# Binder substitutions against a nitrogen fixation protein

The target is a nitrogen fixation protein from Nitrobacteraceae.

Target sequence: MAANSKAGHKLCPSARCAPGSLLLGVVQSTGTVDFLAAPLAVTERFSELAHQGRMPEARFRFSAPCLRSACTKWQGGCGVAERASALALQHDLQADPGNIPDCAIRTRCQWHAEHGAEICVACRWVITERATTADG

Starting binder: MKKKIKDFKELFKEFKGRFKKPLKLSKKQEKKLKKKSKLILKRSPSTEEAIQDFLLVLNGYSPEEYDNLFN

Here is the predicted structure of the unmutated complex.
Amino acid sequence: MAANSKAGHKLCPSARCAPGSLLLGVVQSTGTVDFLAAPLAVTERFSELAHQGRMPEARFRFSAPCLRSACTKWQGGCGVAERASALALQHDLQADPGNIPDCAIRTRCQWHAEHGAEICVACRWVITERATTADG
Amino acid sequence: MKKKIKDFKELFKEFKGRFKKPLKLSKKQEKKLKKKSKLILKRSPSTEEAIQDFLLVLNGYSPEEYDNLFN
């Protein structure tokens, strides 16, 4: 059966703040992300206010469709996911229930599709601002 | 007839319930949330928008900046 395929079947867990994206979590003062149990749809109002204050990608984590090869961070797979996976190994992080946040998008997550649960222990350490502003 | 969230204690409980693990909030951050909670409850048409307003306060908006954006 032919599926009505949609662009962006997979989700990026480290996207920009924009209307229609999903707010996944909040960056804490420790530099790690605490994730919501259920994501919140980013409204036009939220996006406008967030961009007037501080760069929202430094304070929050968002999700939006993965652009795959159209993404500047794509290197045959998600380059950000590769760096996050390497961080997990460098710090000897282990995938277990206490270290993996609940994630509403896990079944559609590009990072999880590429690396499995092992990347999820590093996911909270990724700050999107660095990933989105390093393309220069 | 459902009761609406009426004060900081209820809103903060609901806000924290949106996270699986407790947020690590400084006393300064909690004070900011409490100071703003009456305005947020007055202006927000839904609990979801009130939660987003709490997130904006945590993103560094002062209570004064938040007021000015809506006045």

Every structure and binding outcome here comes from computational prediction, and none has been measured.

## Trial 1: L23I and L55F

Q: Binder L23 lies in a loop and L55 in the third helix, with no reliably placed contacts. How would you characterise the predicted effect of L23I with L55F on binding?

A: Neutral: predicted binding is essentially unaltered. Neither version docks convincingly, so little can be learned about these side chains. The starting design remains the current lead.

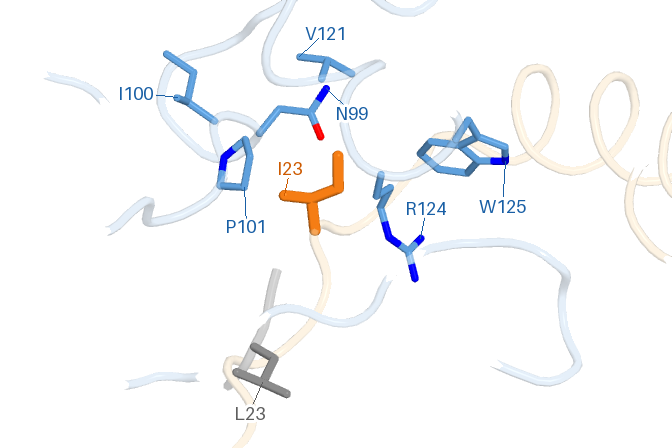
L23I near target I100, V121 and W125, with the old side chain gray, the new one orange and target residues blue. The close-ups each come from a single predicted structure, whose polar contacts are dashed; the description keeps to bonds found in a majority of the models.

## Trial 2: R18L

Q: Binder R18, in the first helix, has no established partner. Would you expect R18L to loosen the modelled hold on the target?

A: No, the modelled hold is about the same. Trading a positive charge for a hydrophobic group still yields no dependable pose, and the substitution is dropped.

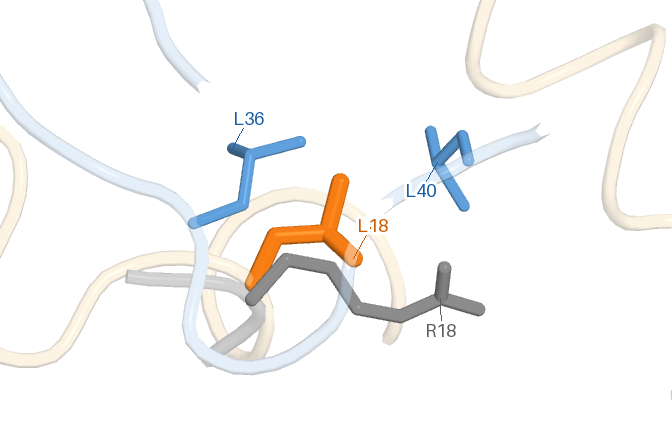
R18L with target L36 and L40.

## Trial 3: N59S

Q: Binder N59, in the third helix, likewise has no established partner. Is predicted binding preserved in the N59S variant?

A: Preserved and greatly improved, by prediction. The binder now docks convincingly, with S59 against target R59 and F60. The smaller serine probably fits where asparagine's amide crowds the surface. This variant becomes the current lead.

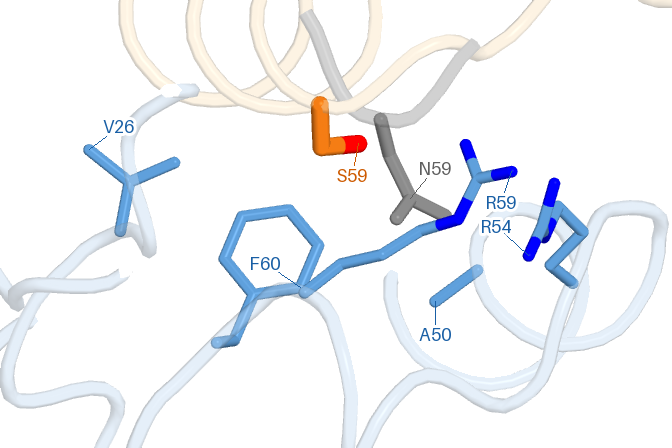
N59S with target V26, A50, R59 and F60.

## Trial 4: D53Q and S59A

Q: In the binder's third helix, D53 forms a salt bridge with target R45, and S59 rests against target R59 and F60. Is D53Q with S59A a predicted gain, loss or wash?

A: A predicted loss. Q53 only grazes target L49. A59 keeps the F60 contact and makes a backbone hydrogen bond with target R59, while binder Y61 reaches target A50. Losing the salt bridge is a plausible cause, though removing the serine hydroxyl may also matter. Neither substitution is kept.

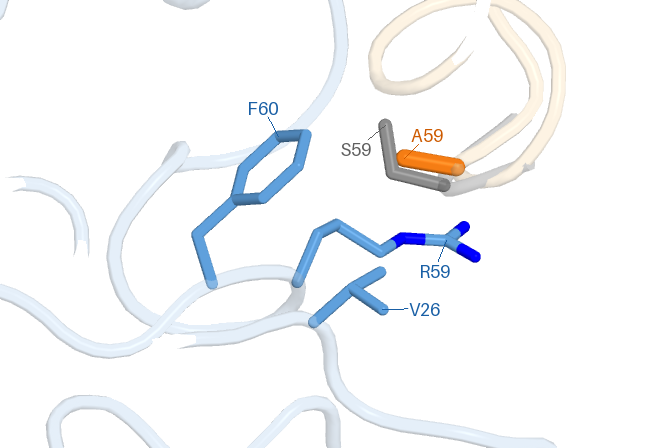
S59A with target V26, R59 and F60.

## Trial 5: R18F and L56V

Q: Binder R18 shares a backbone-to-backbone hydrogen bond with target A37, and L56, in the third helix, touches target F46, L49, A50 and F60. Does R18F with L56V gain or lose predicted affinity?

A: It loses a great deal of predicted affinity. F18 keeps the bond and adds target L40, but V56 reaches only F46 and L49. The binder shifts, gaining contacts with target T43 and R45 while its F19 leaves target V26, D34 and F35. Valine may be too short for this hydrophobic patch, although R18F could share the blame. The current lead stands.

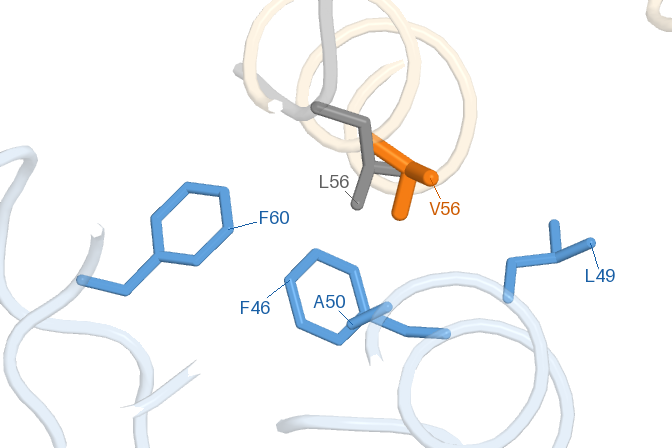
L56V with target F46, L49, A50 and F60.

## Trial 6: F19M and F70H

Q: Binder loop residue F19 lies across target V26, D34, F35 and L36, while F70, in the fourth helix, brushes target R45. With F19M and F70H, is binding predicted to be less or more avid than in the current lead?

A: Much less avid, in the model. M19 retains only L36, and H70 settles against target L49. A flexible methionine seems a poor replacement for the broad ring, but the more polar histidine may cost something too. Both are discarded.

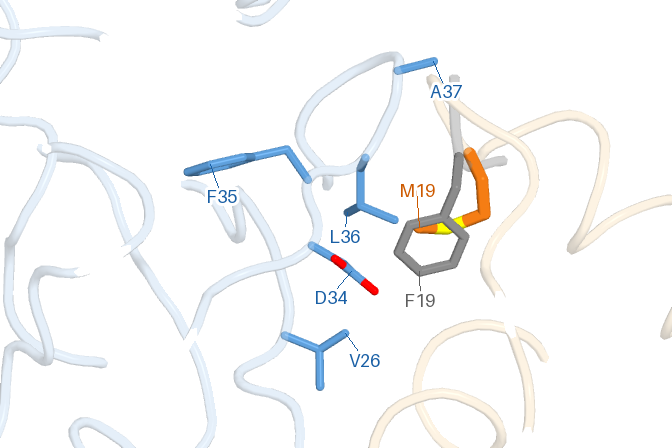
F19M with target V26, D34, F35 and L36.

## Trial 7: K20I and P63F

Q: Binder K20 touches target A37 and D102, while P63, in another loop, has no lasting contact. What is the predicted effect of K20I with P63F?

A: Favourable: predicted binding improves. I20 keeps both partners, adds target F35 and L36, and forms a backbone-to-backbone hydrogen bond with F35. F63 finds no regular partner. The β-branched isoleucine may favour an extended backbone that pairs with the target's strand, though an indirect benefit from replacing proline cannot be excluded. Both join N59S in the current lead.

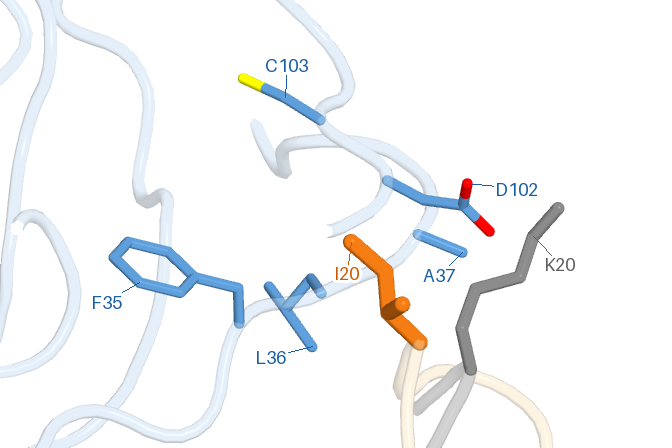
K20I with target F35, L36, A37 and D102.

## Trial 8: F19I and E49Y

Q: Binder F19 now touches target V26, D34 and L36, and E49, in the third helix, forms a salt bridge with target R45. Would you expect F19I with E49Y to loosen the modelled hold?

A: Yes, the modelled hold loosens greatly, and no reliable pose remains. The pair removes an aromatic ring and a complementary charge, and either loss could be responsible. Neither is carried forward.

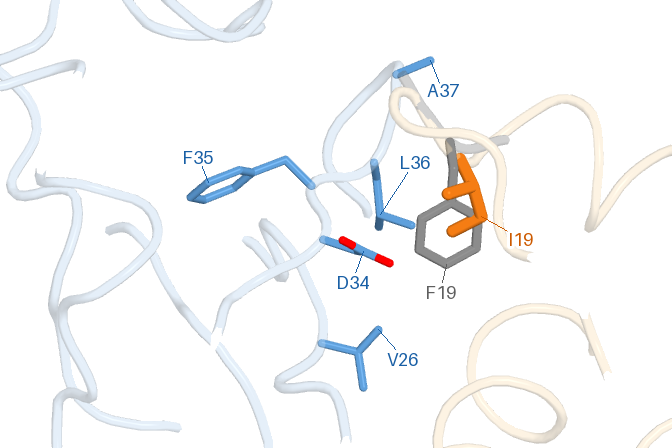
F19I with target V26, D34 and L36.

## Trial 9: G60F and S62I

Q: Binder G60 and S62 lie in the loop after the third helix, without consistent target contacts. Is predicted binding preserved with G60F and S62I?

A: Yes, predicted binding is essentially preserved. Binder F60 meets target Q52, G53 and R59, and I62 meets target Q28 and S29. Binder F63 and E65 also gain contacts, while L69 leaves target Q52. Touching more of this largely polar surface brings no apparent net benefit, so the current lead stays.

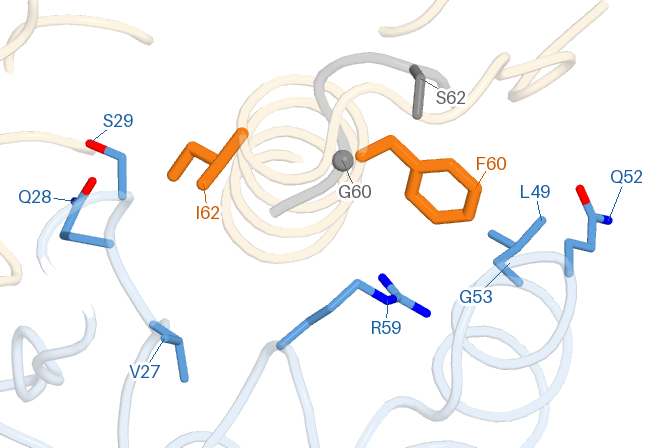
G60F and S62I with target Q28, S29, Q52, G53 and R59.

## Trial 10: S62I

Q: Binder S62 has no regular partner in the current lead. Is S62I alone a predicted gain, loss or wash?

A: A large predicted loss. I62 again meets target Q28 and S29, and binder F63 and E65 reach target R59 and R54, respectively. However, binder E49 loses its salt bridge to target R45, and F70 leaves target L49. The new contacts may come at the expense of more useful ones, a cost that G60F apparently offsets in trial 9. S62 stays.

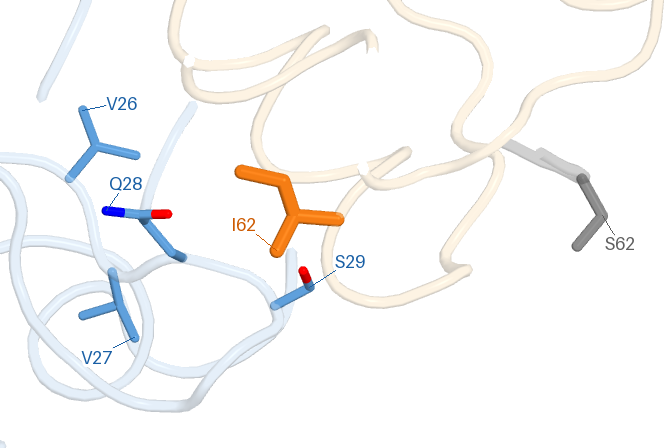
S62I with target Q28 and S29.

## Trial 11: F12K and Q52L

Q: Binder F12, in the first helix, makes no persistent target contact. Binder Q52, in the third, hydrogen-bonds to the backbone of target A41 and touches F46. Does F12K with Q52L gain or lose predicted affinity?

A: Predicted affinity falls sharply, and the variant no longer docks convincingly. Leucine cannot make glutamine's side-chain hydrogen bond, and lysine might disrupt the binder's own hydrophobic core. This trial cannot separate the two, and both are dropped.

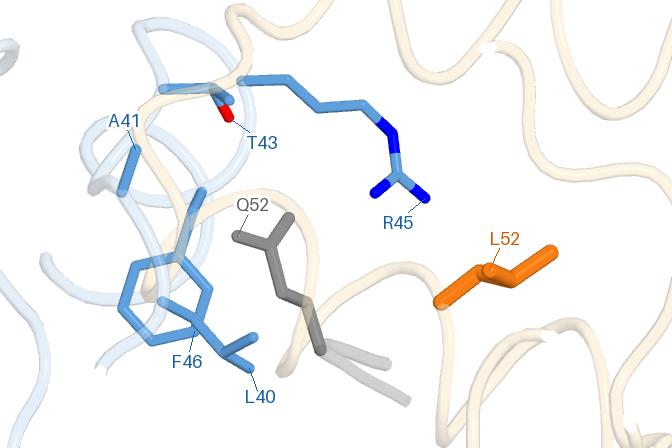
Q52L with target L40, A41 and F46.

## Trial 12: L55A

Q: Binder L55 sits against target L23 and V26. Is the L55A variant predicted to bind less or more avidly than the current lead?

A: Less avidly, by prediction. A55 only skims target V26 and F60. Binder I51 picks up target L40, but E49 loses its packing against target R45. A methyl group probably leaves this hydrophobic site underfilled, and L55 is retained.

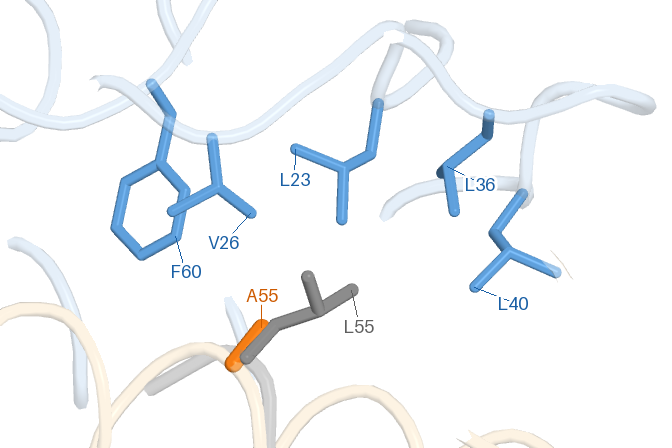
L55A with target L23, V26 and F60.

## Trial 13: Q52L and G60F

Q: Binder Q52 contacts target A41 and F46, while G60 has no regular partner. How would you characterise the predicted effect of Q52L with G60F?

A: Neutral: predicted binding barely changes. L52 gives up the hydrogen bond but lies against target L40 and F46, and binder F60 meets target G53 and R59. Binder E49 and L69 lose packing contacts. Leucine is thus tolerated here, which points toward F12K in trial 11, unless G60F is compensating again. The current lead is unchanged.

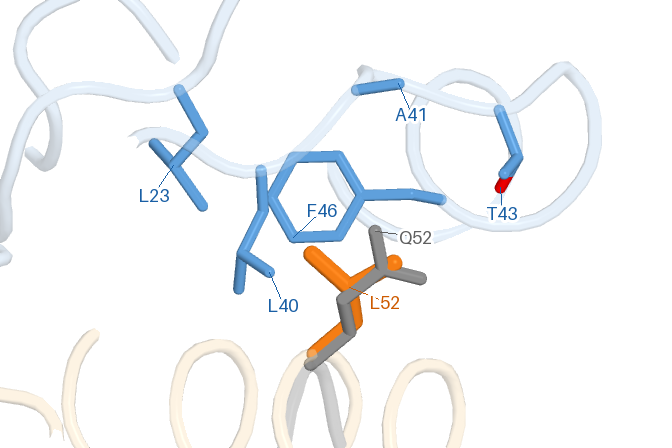
Q52L with target L40, A41 and F46.

## Trial 14: R18L and F63L

Q: Binder R18 bonds through its backbone to target A37, and F63 has no lasting contact. Would you expect R18L with F63L to loosen the modelled hold?

A: Yes, the modelled hold loosens greatly. L18 keeps the bond and L63 has no partner, so their own contacts do not explain it. The binder shifts, its L55 leaving target V26 and its F70 leaving target L49. R18L is neutral in trial 2, but that design has no settled pose to lose. Neither substitution is kept.

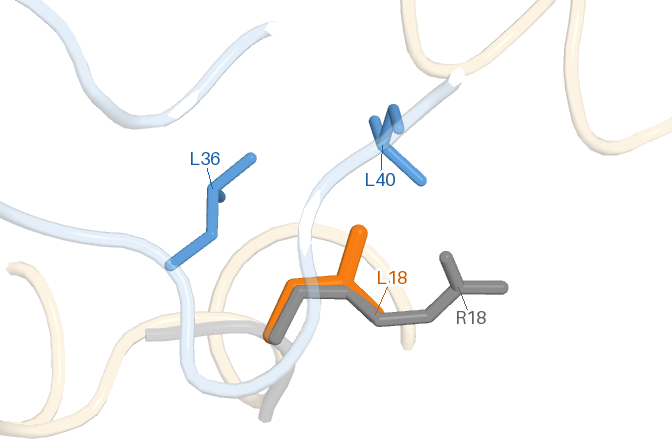
R18L with target L36 and L40.

## Trial 15: Y61W and F63L

Q: Binder loop residues Y61 and F63 both lack consistent target contacts. Is predicted binding preserved with Y61W and F63L?

A: No, predicted binding is greatly reduced, with no dependable pose. Direct contacts offer no explanation. F63L is common to this trial and the previous one, hinting that the ring supports the binder's shape, but it is never tested alone. The current lead stands.

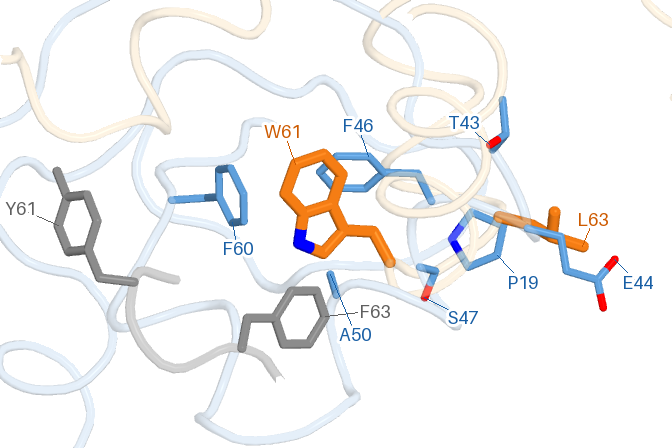
Y61W and F63L with target F46, A50 and F60.

## Trial 16: L23Y and F70L

Q: Binder L23 touches target D34, and F70 lies against target R45 and L49. Is L23Y with F70L a predicted gain, loss or wash?

A: A large predicted loss. Y23 still touches D34, but L70 only grazes R45. Binder L55 gains target F60, while E49 loses its salt bridge and R43 moves away from the like-charged target R45. The ring at 70 may help seat this side of the binder, though L23Y could contribute. Both are dropped.

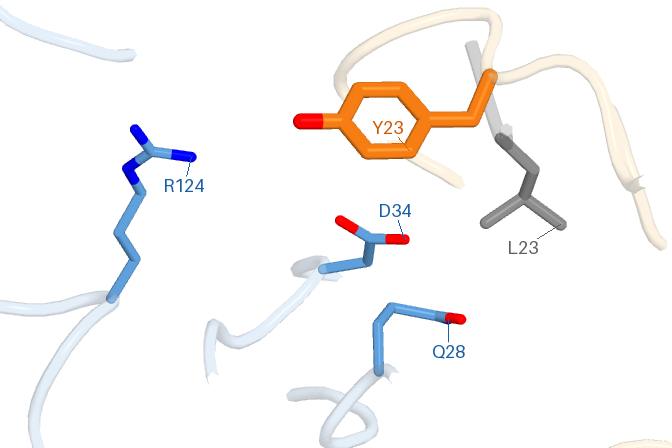
L23Y with target Q28, D34 and R124.

## Trial 17: E49W and L55I

Q: Binder E49 forms a salt bridge with target R45, and L55 touches target L23 and V26. Does E49W with L55I gain or lose predicted affinity?

A: It loses much of its predicted affinity. W49 touches R45 but cannot pair with its charge. I55 adds target F46 and F60, and binder Y61 reaches target A50 and G53. Meanwhile, binder L56 leaves target F60, and S59 loses a hydrogen bond to target R59. The missing salt bridge and rearranged packing may both matter. Neither substitution is kept.

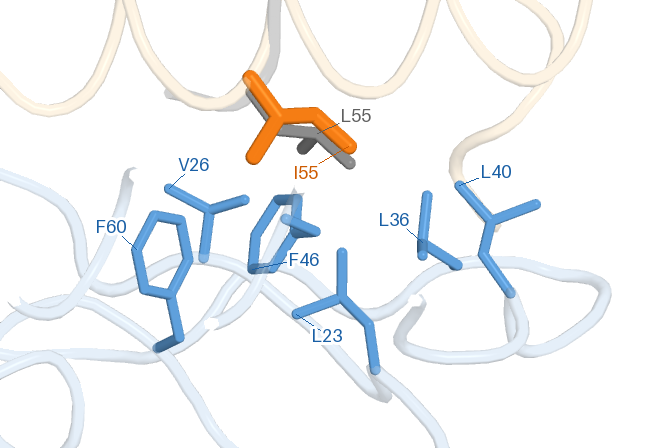
L55I with target L23, V26, F46 and F60.

## The resulting design

The best design is that of trial 7, carrying K20I, N59S and P63F. It has a confidently modelled interface and is predicted to bind far better than the start.

Final binder: MKKKIKDFKELFKEFKGRFIKPLKLSKKQEKKLKKKSKLILKRSPSTEEAIQDFLLVLSGYSFEEYDNLFN

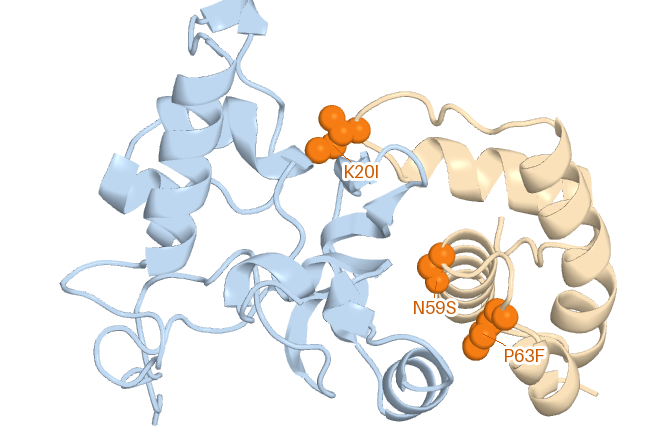
The whole final complex, with the target pale blue, the binder pale orange and side chains that differ from the start as orange spheres.

## What this target wants

The predictions favour a binder whose third helix covers the target's hydrophobic surface, with L55 on target L23 and V26, and L56 on target F46, L49, A50 and F60. Binder position 59 suits a small serine, which can hydrogen-bond to target R59. Acidic side chains at binder 49 and 53 complement target R45, while position 52 accepts glutamine or, alongside G60F, leucine.

Beside this helix, binder residues 18 and 20 pair with the backbone of target A37 and F35, with an aromatic F19 and a hydrophobic I20 providing packing. Binder F70 covers target R45 and L49. Several of these preferences rest on paired substitutions and remain tentative.

The predictions argue against shortening the binder's two central leucines, removing its acids facing target R45, replacing F19 or F70, or introducing S62I alone. Binder F12 and F63 also seem worth keeping despite lacking steady target contacts. Extra contacts bring no dependable predicted gain when existing ones are displaced.